# Varying a minibinder against Natterin-3, one side chain at a time

The starting design is a 63-residue minibinder that rests against Natterin-3 with its first two helices and nearby loop residues.

Target sequence: MPAYRWLSRSAGQSMPPTAVVGGRDIDGSTIYVGRAYHEGDMLPAKVIPDKNVAYVCHNGEEHPKHDFEVLAQGEFAWEFCSNGSVPSDAVIAGQTSDGEPLYVGRVLHNGAQTVGKVQPSHGCLYIPFDGEELSFKDYEVLVIH

Starting binder: QMDEAIYLERAMDYARKIAAHYEREGELADNDKALLREVYGRMGWGDDPELYRTLAEVLEELQ

A model of the two together, with the target as the first chain:
Amino acid sequence: MPAYRWLSRSAGQSMPPTAVVGGRDIDGSTIYVGRAYHEGDMLPAKVIPDKNVAYVCHNGEEHPKHDFEVLAQGEFAWEFCSNGSVPSDAVIAGQTSDGEPLYVGRVLHNGAQTVGKVQPSHGCLYIPFDGEELSFKDYEVLVIH
Amino acid sequence: QMDEAIYLERAMDYARKIAAHYEREGELADNDKALLREVYGRMGWGDDPELYRTLAEVLEELQ
Repeated sequence: MPAYRWLSRSAGQSMPPTAVVGGRDIDGSTIYVGRAYHEGDMLPAKVIPDKNVAYVCHNGEEHPKHDFEVLAQGEFAWEFCSNGSVPSDAVIAGQTSDGEPLYVGRVLHNGAQTVGKVQPSHGCLYIPFDGEELSFKDYEVLVIH
Repeated sequence: QMDEAIYLERAMDYARKIAAHYEREGELADNDKALLREVYGRMGWGDDPELYRTLAEVLEELQ
């Protein structure tokens, strides 16, 4: 039995009952952990059902995605990490087109708790936020529990 | 919407860890500094006197 699953969704579809909450946006909308393809990369995504969209970040920008996958059917925890580090039990959520694994991270920012991609070679977490790709060197990483 | 008190409690815990990272490494990214400024601005001395003093010192050094 796999420790968790990625379940396909499109904007407007309901979340699976076991969907993983990653945070809450400034307006109170729930943010779920997901991933989506973007230009050859599989990127960790913030999935916001109340807004009928998911977001990824790439090359300095936030990008809306209307087809994505939602993390579900597992038990998880968050561990505080820095400088691109991830624990050995971190969830692998995607990869760059060059094959570097990407991990799910989250931060508190401007009244929101929100998710993004940890890229170890860049030494940081990136989040999609307000049209931009913001970087953080201190963050929490989603791990298998 | 996350309760302001719950957010502040979580943000103070985050700030404590970020400040510890700064003490070990000697620098912080801009958005990590921004969280420290946010927490310092939202909290009062009475919420956690030790953290309040630590953030004041770190933010002074980061100027």

All structures and binding changes described here come from computer predictions, and none has been measured.

Helix 1 supplies much of the interface. Its Tyr7 lies against the target's Leu108 and Gly111, while Tyr14 settles among target Phe80, Val107, Leu108 and Glu140. Further along the helix, Lys17 meets target Phe80, and Ile18 and His21 meet target Asp138. From helix 2, Asn31 and Asp32 hydrogen-bond to the target backbone between Ser135 and Asp138, and Leu35 touches target Leu108. Near the binder's N-terminus, Met2 leans on target Arg24.

## Step 1: Glu25→Ile

The Glu25→Ile variant shows greatly reduced predicted binding compared with the start. Glu25, in helix 1, only grazes target Asn83, yet with isoleucine there the binder has no reliable modelled position on the target. So faint a contact does not explain so large a loss. The start remains the working design, the one on which the next substitution is made.

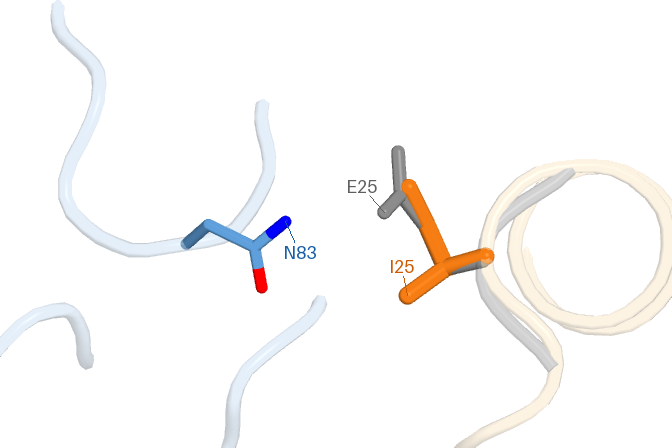
Glu25→Ile near target Asn83, with the variant laid onto the earlier pose, the old side chain in gray, the new one in orange and the target in blue. Throughout, dashed lines are the polar contacts of just the one model drawn; the text goes by what most predictions agree on, which may be fewer bonds.

## Step 2: Arg10→Ile

Arg10→Ile yields a binder predicted to grip the target far more firmly than the working design. Arg10, in helix 1, hardly reaches target Leu108 and Gln113, whereas isoleucine packs against Gln113. The whole pose shifts: binder Met2 gains contact with target Gly28 and a backbone hydrogen bond to Ile26, while binder Tyr14 gives up its hydrogen bonds to the target backbone. A compact nonpolar side chain may seat the helix better than a long, charged one. Ile10 is carried forward.

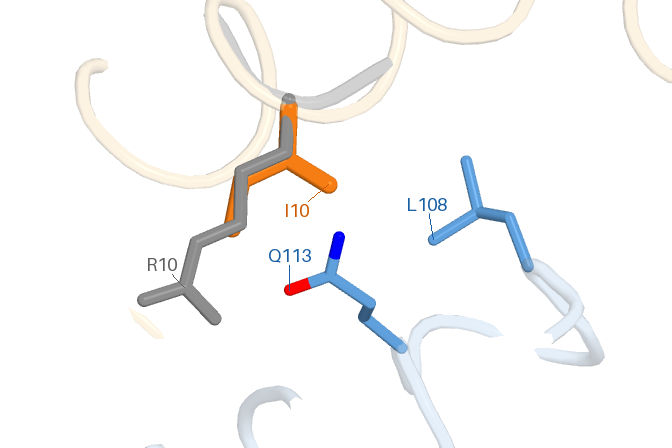
Arg10→Ile beside target Leu108 and Gln113, with the old binder laid onto the new pose.

## Step 3: Tyr14→Met

Tyr14→Met seems to diminish predicted affinity sharply. From helix 1, the tyrosine touches target Phe80, Val107, Leu108 and Glu140. Methionine holds on to Phe80 and Glu140 but misses the valine and leucine. A slender, flexible chain probably cannot cover this largely hydrophobic patch as the broad tyrosine ring does. Tyr14 stays.

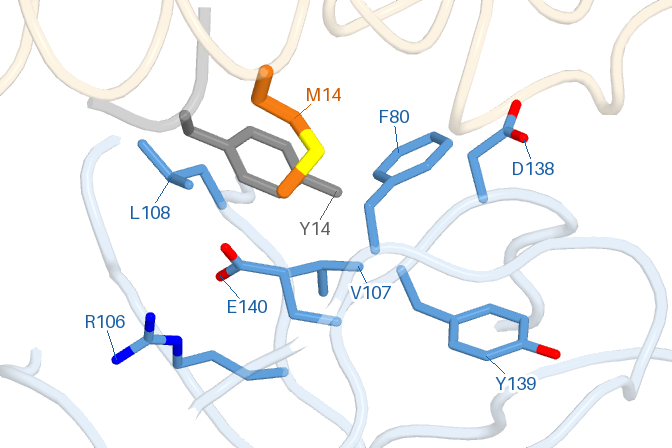
Tyr14→Met among target residues including Phe80, Val107, Leu108 and Glu140.

## Step 4: Lys17→Phe

The Lys17→Phe variant shows much weaker computed binding. Lys17, in helix 1, lies against target Phe80 and forms a salt bridge with Glu140, although it also sits near the positive Arg106. Phenylalanine touches target Phe80, Cys81 and Asp138 but cannot pair with a charge. The pose moves too, and binder Met2 loses its hold on target Ile26 and Gly28. The salt bridge appears to be worth more than the new packing, and the lysine is kept.

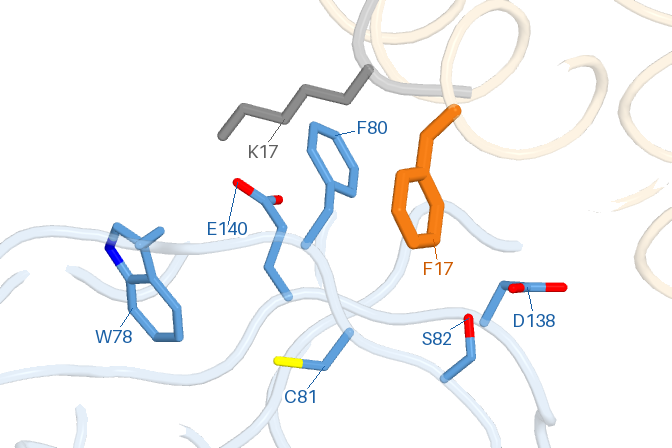
Lys17→Phe with nearby target residues including Phe80, Cys81, Asp138 and Glu140.

## Step 5: Leu35→Trp

Leu35→Trp gives a binder expected to hold the target far less firmly than the working design. Leu35 reaches from helix 2 to make a hydrophobic contact with target Leu108. With tryptophan, no dependable pose emerges. Its large, rigid rings may not fit a space suited to leucine, though there are no new contacts to confirm this. The substitution is dropped.

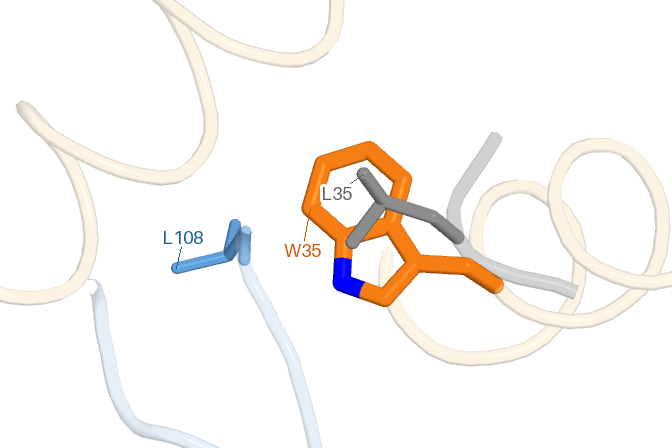
Leu35→Trp beside target Leu108, with the variant laid onto the earlier pose.

## Step 6: Met2→His

Met2→His appears to lower modelled affinity. In the binder's N-terminal loop, Met2 rests on target Arg24 and Gly28 and shares a backbone hydrogen bond with Ile26. Histidine makes no lasting contact, and the neighbouring binder Asp3 forms a salt bridge with Arg24 instead. These changes alone do not establish why the variant fares worse. Met2 remains.

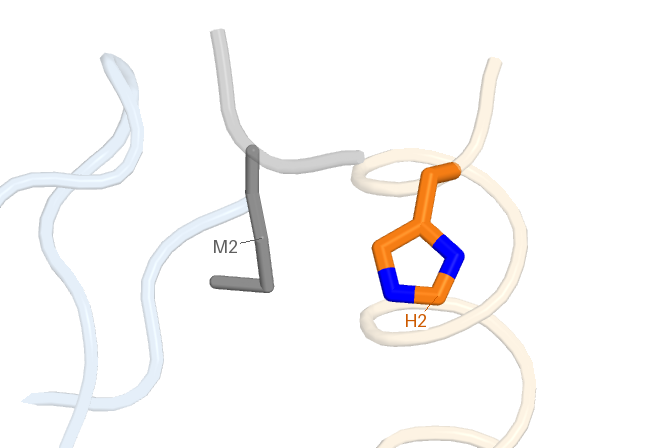
Met2→His, with the old binder laid onto the new pose and no target residue close enough to draw.

## Step 7: Met2→Trp

The Met2→Trp variant shows reduced predicted binding. Like methionine, tryptophan lies against target Arg24 and Gly28, but it hydrogen-bonds to the backbone of Gly111 rather than Ile26. Along helix 1, Ile10 trades target Gln113 for Leu108, and Lys17 no longer packs against target Glu140. Accommodating the bulky ring may disturb the fit further away. The working design is unchanged.

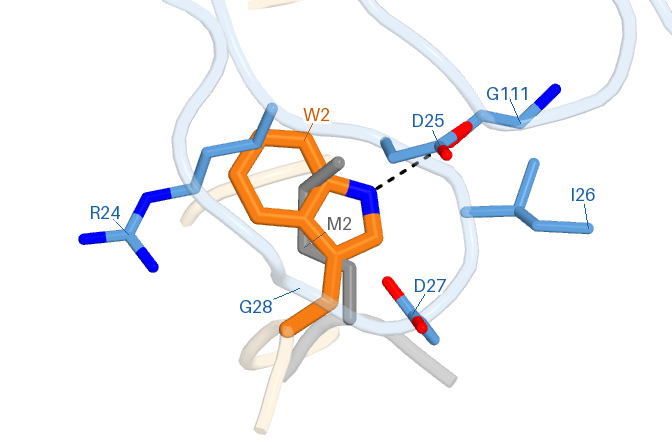
Met2→Trp beside the target's Arg24 to Gly28 stretch and Gly111.

## Step 8: Met2→Ile

Met2→Ile yields a binder with a much looser computed grip than the working design. Isoleucine still touches target Arg24, but the Gly28 contact and the backbone bond to Ile26 are gone. Both side chains are hydrophobic and similar in size, so shape may be the issue: isoleucine branches next to the backbone and could constrain the loop. Methionine is retained.

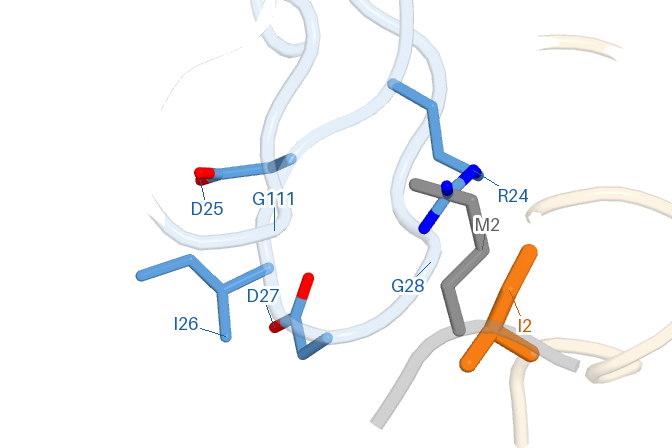
Met2→Ile with target residues including Arg24, Ile26 and Gly28.

## Step 9: Tyr14→His

Tyr14→His seems to cut predicted affinity severely. Where tyrosine spans the target surface from Phe80 to Leu108, histidine leaves the binder without a convincing placement. Histidine is aromatic too, but smaller and more polar, which suggests that this patch needs a broad hydrophobic face and that a ring alone is insufficient. Tyr14 is kept.

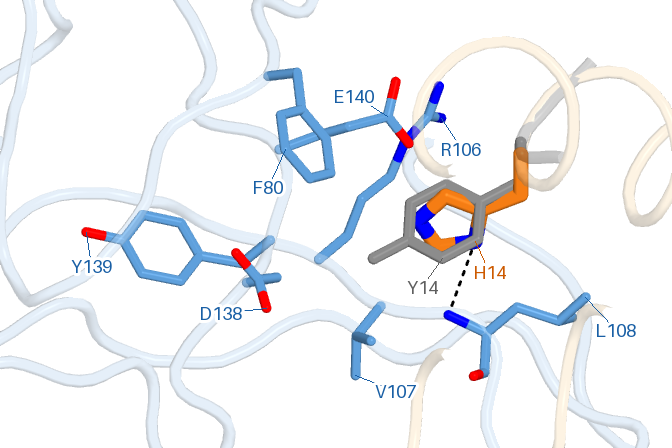
Tyr14→His among target residues including Phe80, Val107, Leu108 and Glu140.

## Step 10: Asp32→Val

The Asp32→Val variant shows far poorer modelled binding. In the working design, Asp32 of helix 2 sits against target Asp138, bringing negative charges together. Valine removes that repulsion, yet the complex can no longer be modelled with confidence. A branched, nonpolar side chain may be an even worse neighbour for the target's carboxylate, shielding it from water without offering a hydrogen bond. Valine is set aside.

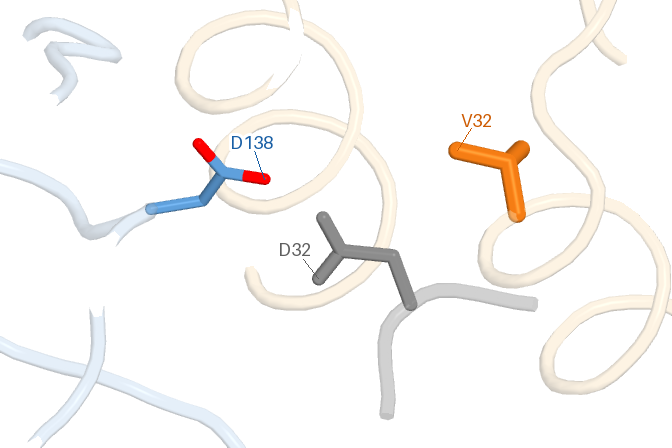
Asp32→Val next to target Asp138, with the variant laid onto the earlier pose.

## Step 11: Asp32→Ser

Asp32→Ser produces a binder predicted to grip the target more firmly than the working design. Serine stays in contact with target Asp138 and replaces the like-charge pairing with a hydrogen bond. Nearby, binder Ala29 gains contact with target Lys137 and bonds to Asp138 through its own backbone, while binder Ile10 now reaches target Leu108. A small, neutral hydrogen-bond donor likely suits this acidic spot. Ser32 joins Ile10 in the working design.

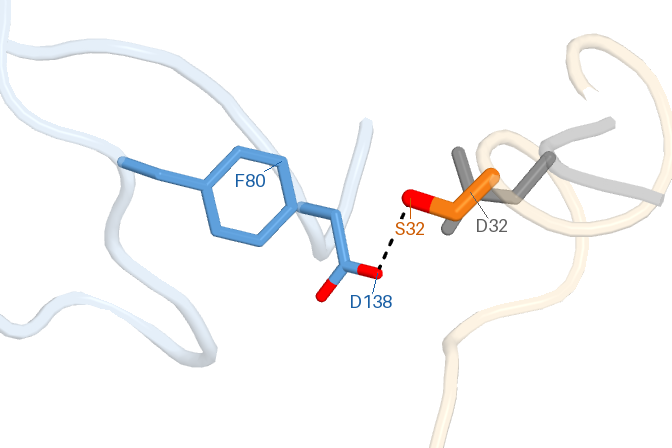
Asp32→Ser with target Phe80 and Asp138.

## Step 12: Met2→Ala

Met2→Ala seems to leave computed affinity about intact. Alanine loses methionine's contacts with target Arg24, Ile26 and Gly28, and binder Asp3 picks up a salt bridge to Arg24. That bridge might compensate, but histidine makes the same exchange and fares worse, so the contacts do not explain the difference. With no clear gain, the working design keeps Met2.

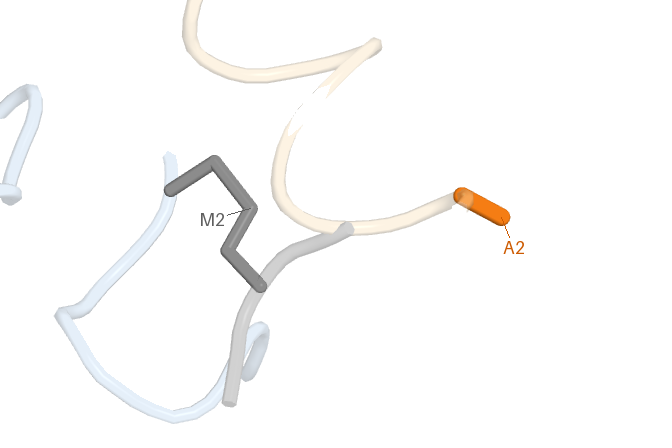
Met2→Ala, with the old binder laid onto the new pose and no target residue near enough to show.

## Step 13: Ile10→Trp

The Ile10→Trp variant shows a large drop in predicted binding. Isoleucine fits against target Leu108 and Gln113. Tryptophan keeps Gln113 but leaves Leu108 and reaches Arg24. Meanwhile, binder Ile6 loses its own contact with that arginine, and binder Met2 comes off target Gly28. The larger side chain may be crowding out its neighbours. Ile10 stays.

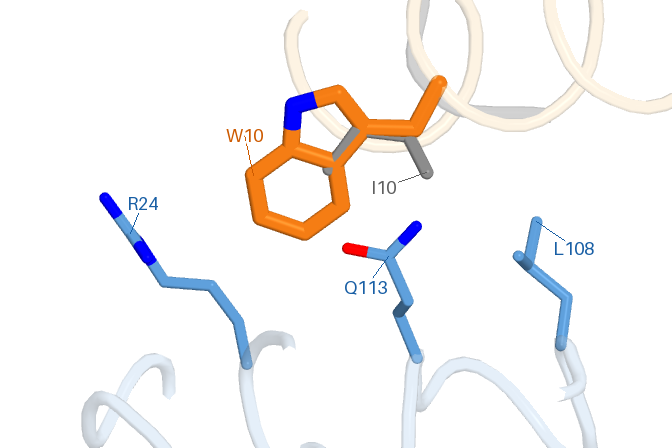
Ile10→Trp with target Arg24, Leu108 and Gln113.

## Step 14: Leu35→Met

Leu35→Met yields a binder expected to grip far more weakly than the working design. The chemistry changes little, yet leucine's contact with target Leu108 gives way to a complex with no trustworthy pose. Since tryptophan also does badly, hydrophobicity alone appears insufficient here. Leucine's compact, branched shape may matter to the interface or to the binder's own packing, and it remains in place.

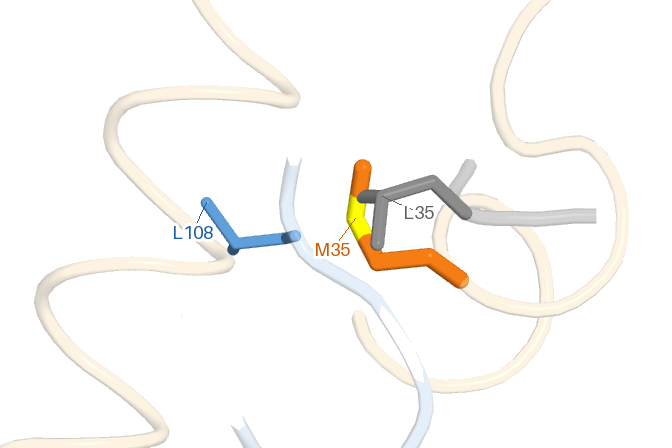
Leu35→Met near target Leu108, with the variant laid onto the earlier pose.

## Step 15: Tyr7→Arg

Tyr7→Arg appears to weaken modelled affinity greatly. Tyr7, early in helix 1, lies on Gly111 in a target loop, whereas arginine finds no stable partner. The binder shifts, separating its Ile10 from target Leu108 and its Ala29 from target Lys137 and Asp138. New hydrogen bonds from binder Tyr14 to target Gln113 and Glu140 do not rescue it. Glycine leaves the backbone exposed, which probably suits a flat aromatic ring. Tyr7 is retained.

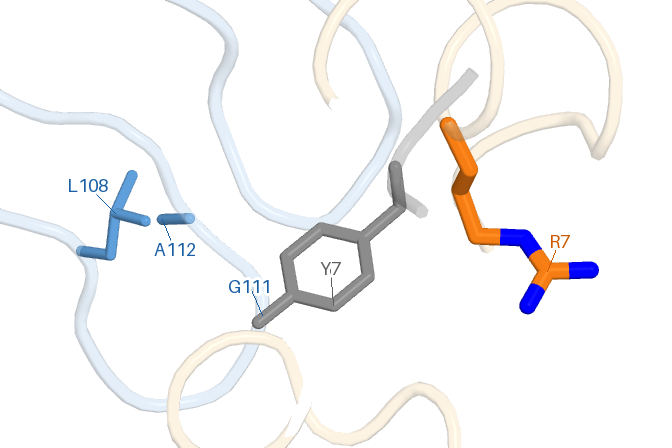
Tyr7→Arg beside target Leu108, Gly111 and Ala112.

## Step 16: Ser32→Arg

The Ser32→Arg variant shows sharply reduced computed binding. Serine hydrogen-bonds to target Asp138, and arginine could in principle form a salt bridge there, but the variant has no well-defined bound position. There may be too little room for so long a side chain, however complementary its charge. Ser32 stays.

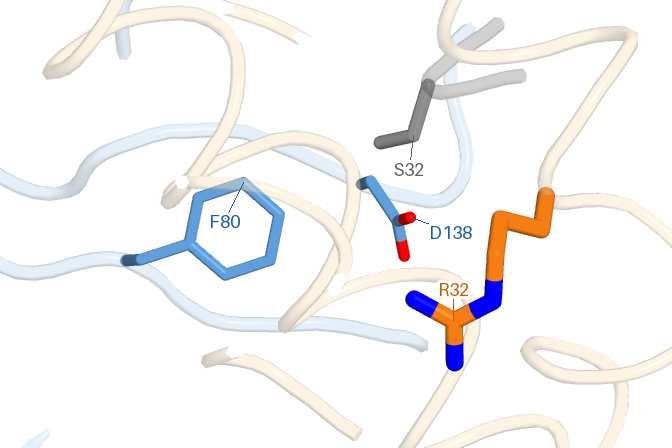
Ser32→Arg near target Phe80 and Asp138, with the variant laid onto the earlier pose.

## Step 17: Tyr7→Gly

Tyr7→Gly gives a binder predicted to hold on much less firmly than the working design. Removing the ring ends the contact with target Gly111, and binder Met2 also lets go of target Arg24, Ile26 and Gly28. Glycine tends to destabilize helices, so fraying at the start of helix 1 may add to the cost of the missing ring. The substitution is not kept.

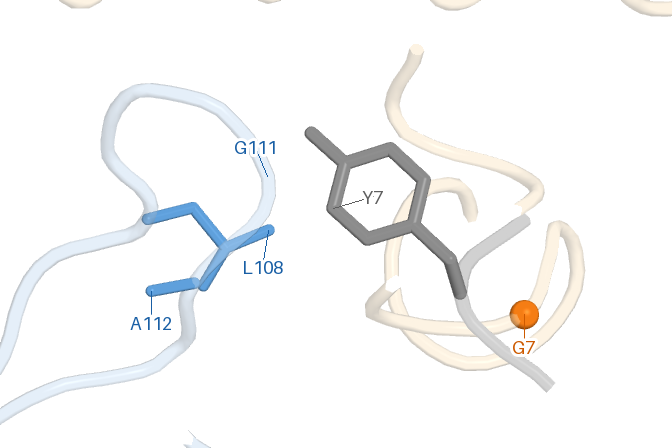
Tyr7→Gly beside target Leu108, Gly111 and Ala112.

## Step 18: Gln1→His

Gln1→His seems to leave predicted affinity essentially unchanged. At the binder's N-terminal tip, glutamine and histidine alike only brush target Ile26 and Asp27, so there is probably little to gain or lose. The working design keeps Gln1.

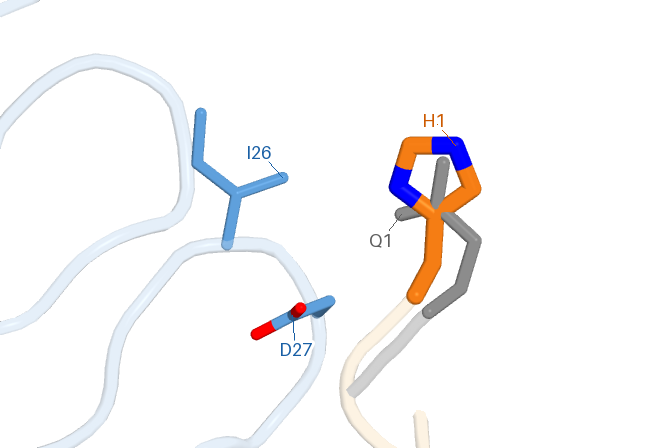
Gln1→His near target Ile26 and Asp27.

## The final design: Arg10→Ile/Asp32→Ser

The best design of the series carries Arg10→Ile/Asp32→Ser. It is predicted to bind far better than the start, and its interface is modelled with confidence.

Final binder: QMDEAIYLEIAMDYARKIAAHYEREGELADNSKALLREVYGRMGWGDDPELYRTLAEVLEELQ

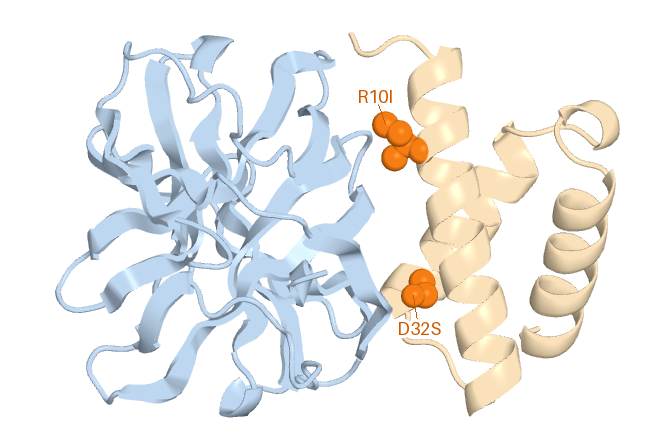
The whole final complex, with the target in pale blue, the binder in pale orange and the side chains from Arg10→Ile/Asp32→Ser as orange spheres.

## What Natterin-3 wants from a binder

The predictions favor closely fitted hydrophobic packing around the target's Phe80 and Leu108. On the binder, that means a broad tyrosine ring at position 14, a compact isoleucine at 10 and a leucine at 35, with Tyr7 covering target Gly111 alongside. Even related side chains, such as histidine at 14 or methionine at 35, carry a heavy predicted cost.

At the target's acidic residues, they favor polar partners of suitable length: lysine at binder position 17 to pair with Glu140, and a small serine at 32 to hydrogen-bond with Asp138. A like charge, a nonpolar branch and a long positive side chain all do worse at 32.

The binder's N-terminus is somewhat more forgiving, accepting histidine at position 1 and alanine at 2, though histidine, tryptophan and isoleucine at 2 are disfavored. Elsewhere, the predictions argue against adding aromatic bulk at 10, 17 or 35, and against replacing Glu25 with isoleucine, however little that glutamate touches the target.